Substitutions in a minibinder against a Lachnospiraceae DUF3783 protein

The target is a DUF3783 domain-containing protein from Lachnospiraceae, possibly just one domain of it.

Target sequence: MRETILLFNFSDGDRKKKLLRALLPLRMKVKEIAVEEYGKPLGDLAGIKGFSMNGEESFSGEGRMTLGELSGEMLVMAGLSENQVDQVLKALRRAGLDIPYKAVLTAANQNWNVWELFQEIKKEHETMAGINVK

Starting binder: NENDLIITIEAEDTVYSPSGSIWEYFTIIATHKGKEKFRGRYAASPSESAVLAFLRNGKELFKELIIKKGIKAIIKSDSKSLKKFFKEKIKKL

A model of the two together, with the target as the first chain:
């Protein structure tokens, strides 16, 4: 799998342009994911073969899926080494892009859809804010 | 200027949460006249959260040095937006 960066909810054209320019030298695949695909597993969106195509419906339920709650930009990195993740983070800082929701694709979360990932990250942010780790 | 308060913000380590979310450790150090006055290390995403925690934890020191004594703060970071954010928050001490 080629190193891939998935983009969610980058609706500000100027910020998106800055982001794409900052990532260009890293020569990674960049995919903008439309909201209509948010019900699909992240592994499928990242191009990992063998994922179920039945993700379109399972998220119709309840408090887990609130269509307005993806209120911020989210970026997911798939197939990157730790050094490559650090390169992306450095590029974002230099471009002045402070993206709140960033994740790597893992064996566990590749089975989640976009809404599920966003909800878990949001919960973590609500409990982790400003922790001094001396 | 030798009398300036030098605040250095460094992104150091990357850590991953159980959900796969990416957090960075930021070390922020305030130095005045060559002496470290305050430091903190924060896991944050976005990085602005580290600035807020740093200013909150050192609030009385920064009020004394910046507001009462009029010492100018110089922010050193490789992020232009973070420097701007820091400067704006200092005005609200």
């Amino acid at each position: 799998m080629r190193e891939t960066i998935l983009l969610f909810n980058f609706s500000d054209g100027d910020r998106k342009k800055k982001l794409l320019r900052a990532l260009l030298p890293l020569r990674m695949k960049v995919k903008e994911i439309a909201v209509e695909e948010y019900g699909k597993p992240l592994g499928d969106l990242a191009g990992i073969k063998g994922f179920s195509m039945n993700g379109e419906e399972s998220f119709s339920g309840e408090g887990r899926m609130t269509l307005g709650e993806l209120s911020g930009e989210m970026l997911v990195m798939a197939g990157l080494s730790e050094n490559q993740v650090d390169q992306v983070l450095k590029a974002l800082r230099r471009a002045g892009l402070d993206i709140p929701y960033k994740a790597v694709l893992t064996a566990a979360n590749q089975n989640w859809n976009v809404w599920e990932l966003f909800q878990e990250i949001k919960k973590e942010h609500e409990t982790m804010a400003g922790i001094n780790v001396k | 200027n030798e009398n300036d308060l030098i605040i250095t913000i460094e992104a150091e380590d990357t850590v991953y949460s159980p959900s796969g979310s990416i957090w960075e450790y930021f070390t922020i150090i305030a130095t005045h006249k060559g002496k470290e006055k305050f430091r903190g290390r924060y896991a944050a995403s976005p990085s602005e959260s580290a600035v807020l925690a740093f200013l909150r934890n050192g609030k009385e020191l920064f009020k004394e040095l910046i507001i009462k004594k009029g010492i100018k703060a110089i922010i050193k970071s490789d992020s232009k937006s973070l420097k701007k954010f820091f400067k704006e928050k200092i005005k609200k001490l």

All structures and binding effects here are predictions from computer models, not measurements.

Round 1. S21T is predicted to be harmless, and the starting design stays the parent. On the binder's second strand, S21 lies against target I121 and hydrogen-bonds to target E124. Threonine keeps the hydroxyl and its bond but loses the I121 contact, so the extra methyl group seems to add nothing useful.

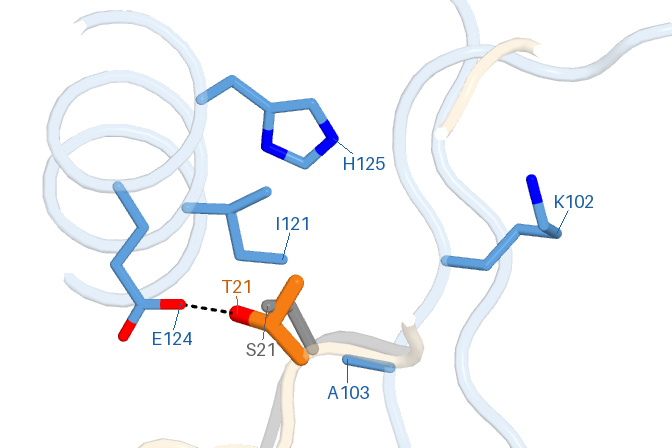
S21T beside target I121, E124 and H125, with the old side chain gray, the new one orange and target residues blue. Each close-up shows one of several predicted models, with close polar atoms joined by dashes; some don't hold up in repeat predictions, and the text doesn't count them.

Round 2. With E24K and R56K, the modelled interaction gets weaker. Binder E24, on the second strand, rests on target L89 and forms a salt bridge with target R93. Lysine loses both contacts and puts a positive charge beside that arginine. Position 56, in the binder's first helix, makes no lasting target contact with either residue, so the charge reversal is the likelier cause, though it is not tested alone.

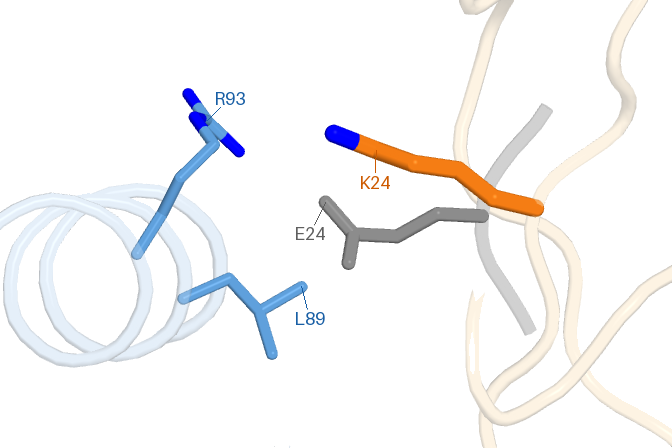
E24K with target L89 and R93.

Round 3. S21A is predicted to be helpful and becomes the parent. Alanine gives up the hydrogen bond to target E124 but stays against target I121. Since threonine kept that bond and gained nothing, I would infer that a small nonpolar side chain fitting against the isoleucine matters more here than a hydroxyl.

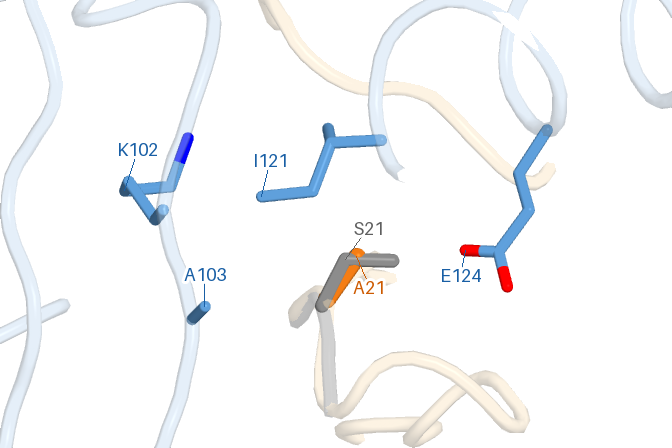
S21A with target K102, A103, I121 and E124.

Round 4. E24D with S81T underperforms badly in silico. Aspartate still pairs with target R93 but, one carbon shorter, no longer lies on target L89. In the binder's second helix, S81 sits against target G96 and hydrogen-bonds to its backbone, whereas threonine only grazes it. The bond from binder T14 to target D86 also goes. Either substitution could be responsible, but keeping the charge at 24 does not protect this pair.

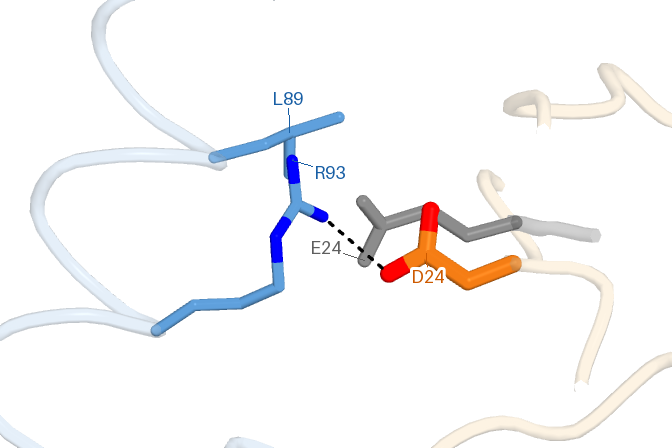
E24D with target L89 and R93.

Round 5. The variant with S19H and S45M is a much poorer predicted binder. Both serines are in binder loops. S19 hydrogen-bonds to target E124 through its side chain and backbone; histidine bonds to target E120 instead, while keeping contact with target N109 and W112. S45 bonds to target K102 and the backbone of target P100, and methionine trades this for a glancing contact with target H125. Both sites may need a small polar residue, but their effects cannot be separated.

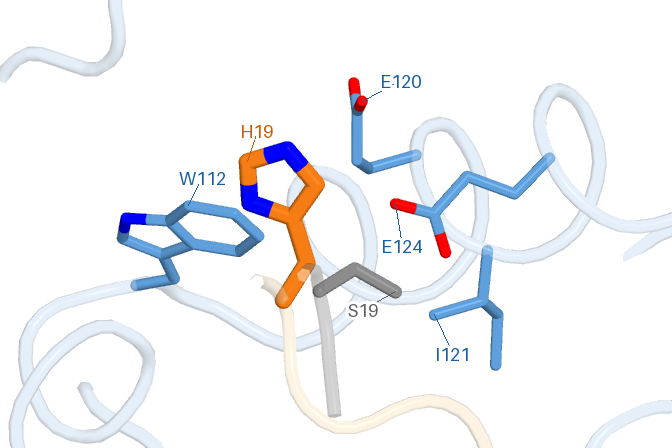
S19H with target W112, E120, I121 and E124.

Round 6. S47K plus S81Y is computed to be strongly unfavorable. At the start of the binder's first helix, S47 hydrogen-bonds to target D98 through both backbone and side chain. Lysine might seem a natural partner for that aspartate, but it ends up near the positive target R93. Tyrosine at 81 loses the hold on target G96 and only brushes D98. Charge repulsion and excess bulk are both plausible causes.

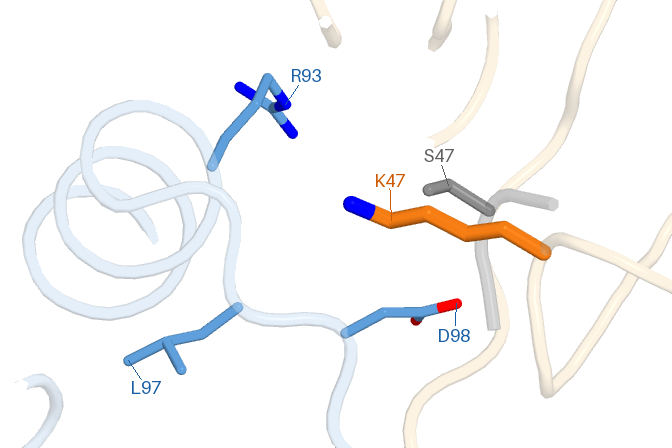
S47K with target R93, L97 and D98.

Round 7. S47P outperforms the parent in silico and replaces it. Proline also gives up the bonds to target D98, but it settles against target R93 without bringing a like charge. Binder F26 gains contact with R93 too, while binder S81 loses its bond to target G96. Proline often suits the first turn of a helix, so a stiffer backbone and the new packing may outweigh the lost hydrogen bonds.

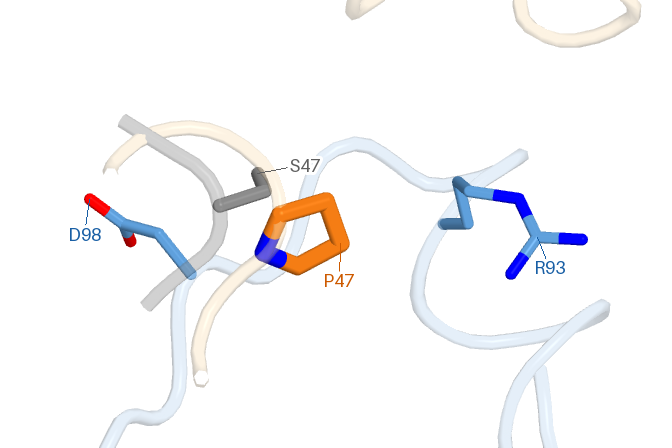
S47P with target R93 and D98.

Round 8. S45L makes the modelled interaction much weaker. Leucine drops the serine's bonds to target P100 and K102 and engages target H125 instead. Contacts shift further away too, with binder T14 losing target D86 and L89. This isolates position 45 and agrees with the methionine variant: a large hydrophobic residue probably cannot sit this close to the target backbone without displacing the binder.

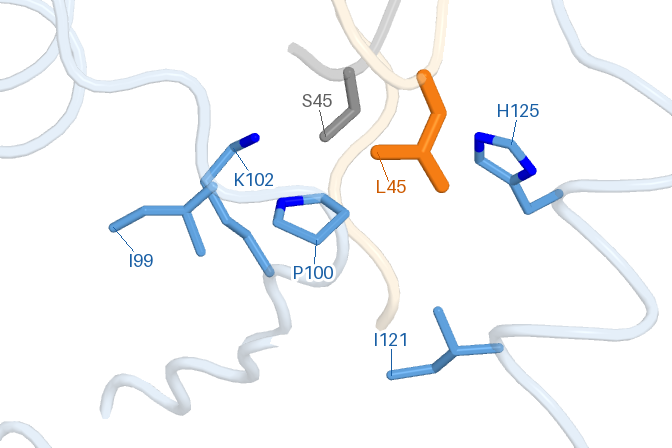
S45L with target P100, K102, I121 and H125.

Round 9. E48K and S79D together give a better predicted binder, and both are carried forward. In the binder's first helix, E48 hardly meets the like-charged target D98, while lysine lies against it and forms a salt bridge. In a binder loop, D79 stays against target R93 and swaps the serine's bond to its backbone for a salt bridge, as neighboring binder D78 loses its own. Both substitutions complement the local charge, so neither can take sole credit.

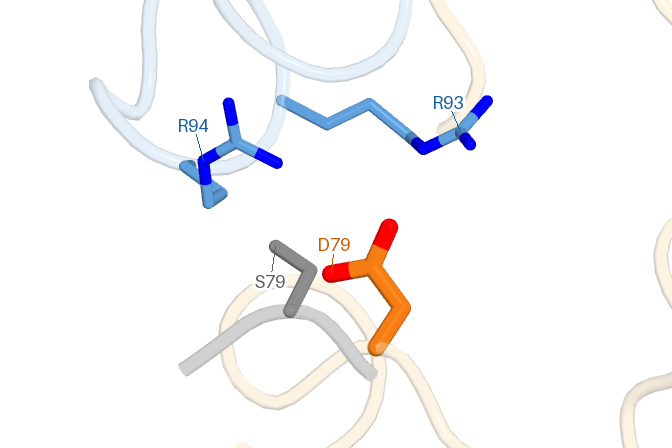
S79D with target R93 and R94.

Round 10. I22E is predicted to be harmful. From the binder's second strand, I22 reaches a largely hydrophobic patch of target M77, L89, K102, A103 and V104. Glutamate keeps the backbone pairing with K102 and adds a salt bridge to it, but loses M77, A103 and V104. The ion pair apparently cannot repay the lost nonpolar packing.

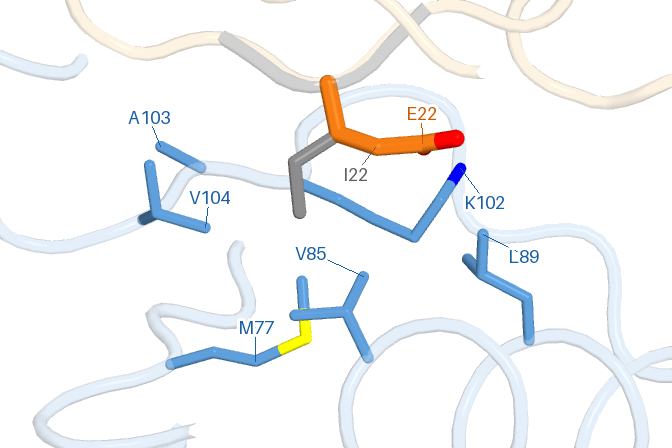
I22E with target M77, L89, K102, A103 and V104.

Round 11. I22R is computed to be very unfavorable. Arginine also keeps the backbone pairing, but it turns toward the target helix, running along V85 and L89 to form salt bridges with E82 and D86. It leaves target M77, A103 and V104, and binder T14 loses its bond to D86. With both charges underperforming, this site most likely needs hydrophobic filling.

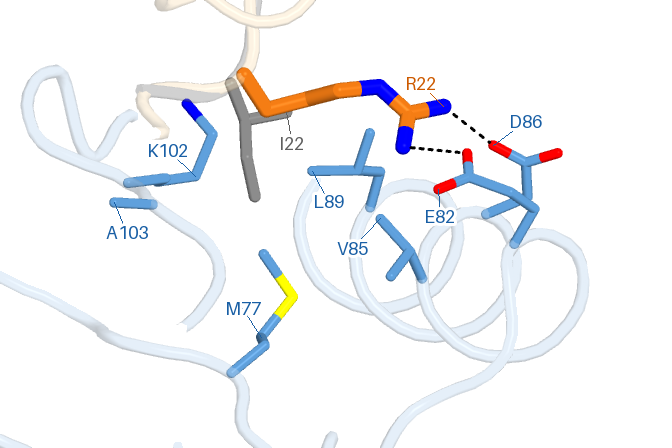
I22R with target M77, E82, V85, D86 and L89.

Round 12. Combining T14N and E24F yields a far poorer predicted binder. On the binder's first strand, T14 hydrogen-bonds to target D86 and touches target L89, while asparagine scarcely reaches either. Phenylalanine at 24 lies against target L89 and K102 but cannot form the salt bridge with R93. The blame may be shared, though none of the replacements at 24 reproduces glutamate's combination of L89 packing and R93 pairing.

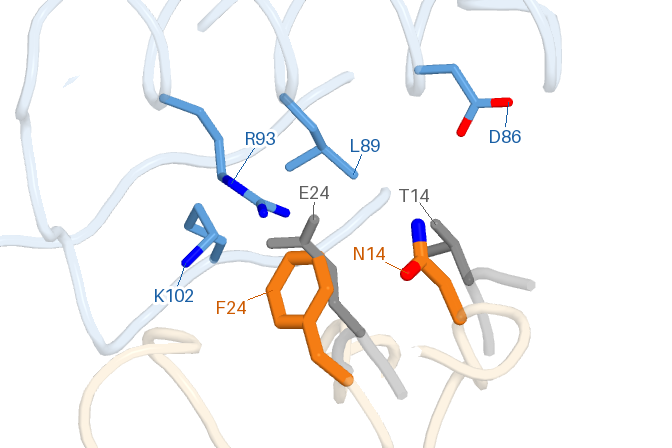
E24F and T14N with target D86, L89, R93 and K102.

Round 13. G20I with R41K heavily underperforms the parent in silico. Binder G20, on the second strand, pairs backbone to backbone with target V104. Isoleucine loses that pairing and moves toward target W112, E120 and E124, while binder S19 loses target N109 and W112. On the binder's third strand, K41 keeps arginine's backbone bonds to target N132 and V133. I suspect the main problem is a lack of room for a side chain at 20, although the pair does not prove it.

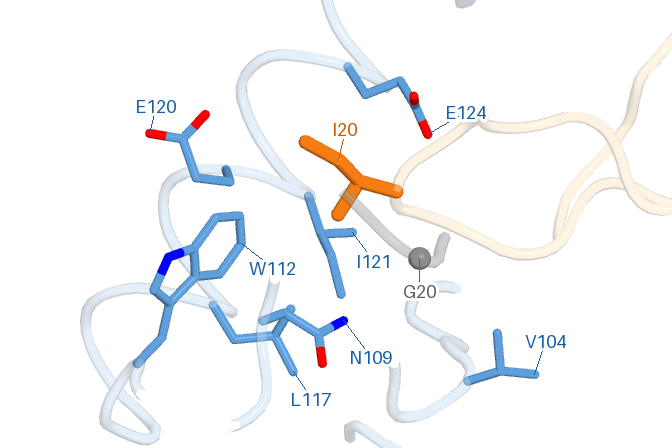
G20I with target V104, N109, W112, E120 and E124.

Round 14. With T14I, A43L and P46T, the modelled interaction gets stronger, and this becomes the parent. Isoleucine at 14 loses the hydrogen bond to target D86 but fits against both D86 and L89, which asparagine hardly reached. On the binder's third strand, leucine at 43 makes a real contact with target M128, which alanine only skimmed. Loop residue T46 touches target D98 and P100, as proline did. Added hydrophobic contact is a reasonable explanation, but no substitution is isolated.

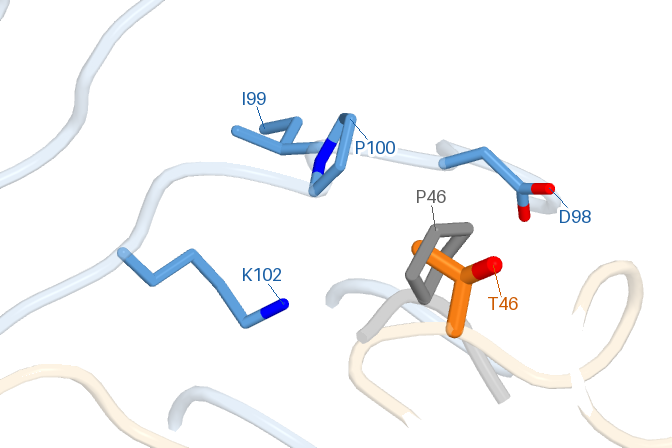
P46T with target D98, I99, P100 and K102.

Round 15. W23Y, I29T and S49E leave predicted binding about the same, so the parent stays. On the binder's second strand, tyrosine keeps tryptophan's contacts with target H125 and M128 and adds a bond to the H125 backbone, while position 29 has no stable target contact before or after. In the first helix, E49 newly reaches target H125 and I131. The contacts do not explain why these additions bring no gain.

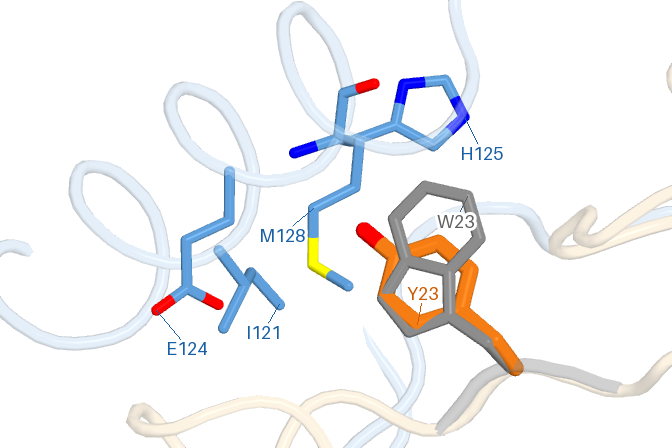
W23Y with target I121, E124, H125 and M128.

Round 16. W23N is computed to be roughly neutral and is not kept. Asparagine loses target H125 but still touches target M128, while binder I22 gains target V85 and binder S45 bonds to the backbone of target P100. Together with the tyrosine variant, this suggests that a large aromatic ring is dispensable at 23.

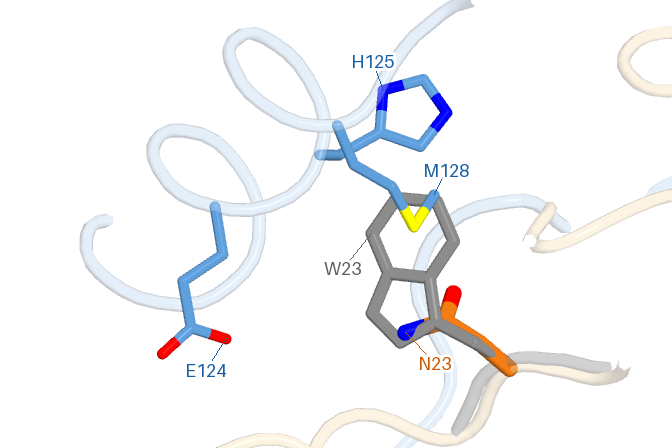
W23N with target E124, H125 and M128.

The best design overall comes from round 14 and carries T14I, S21A, A43L, P46T, S47P, E48K and S79D. It is a far better predicted binder than the start, with a confidently modelled interface.

Final binder: NENDLIITIEAEDIVYSPSGAIWEYFTIIATHKGKEKFRGRYLASTPKSAVLAFLRNGKELFKELIIKKGIKAIIKSDDKSLKKFFKEKIKKL

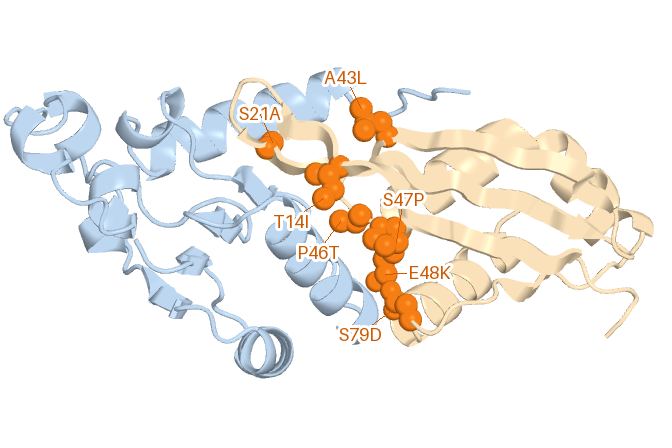
The final complex, with the target pale blue, the binder pale orange and side chains that differ from the start as orange spheres.

For this target, the predictions favor a binder strand that pairs with the backbone of target K102 and V104. Along it, they favor glycine at 20, alanine at 21 against target I121, hydrophobic isoleucine at 22 in the patch around target M77 and L89, and glutamate at 24 to reach both L89 and R93. Position 23 is more tolerant.

Around that strand, they favor small serines at binder positions 19, 45 and 81, and proline at 47 against target R93. Isoleucine at 14 and leucine at 43, facing target L89 and M128, have support only as part of a group. The same goes for K48 and D79, whose salt bridges to target D98 and R93 do not persist in the final model.

The predictions argue most clearly against a charge at 22 or a bulky hydrophobic residue at 45. Paired substitutions also warn against lysine beside target R93 and larger side chains at 19, 20 and 81. A new salt bridge that costs hydrophobic packing is expected to be a poor trade here.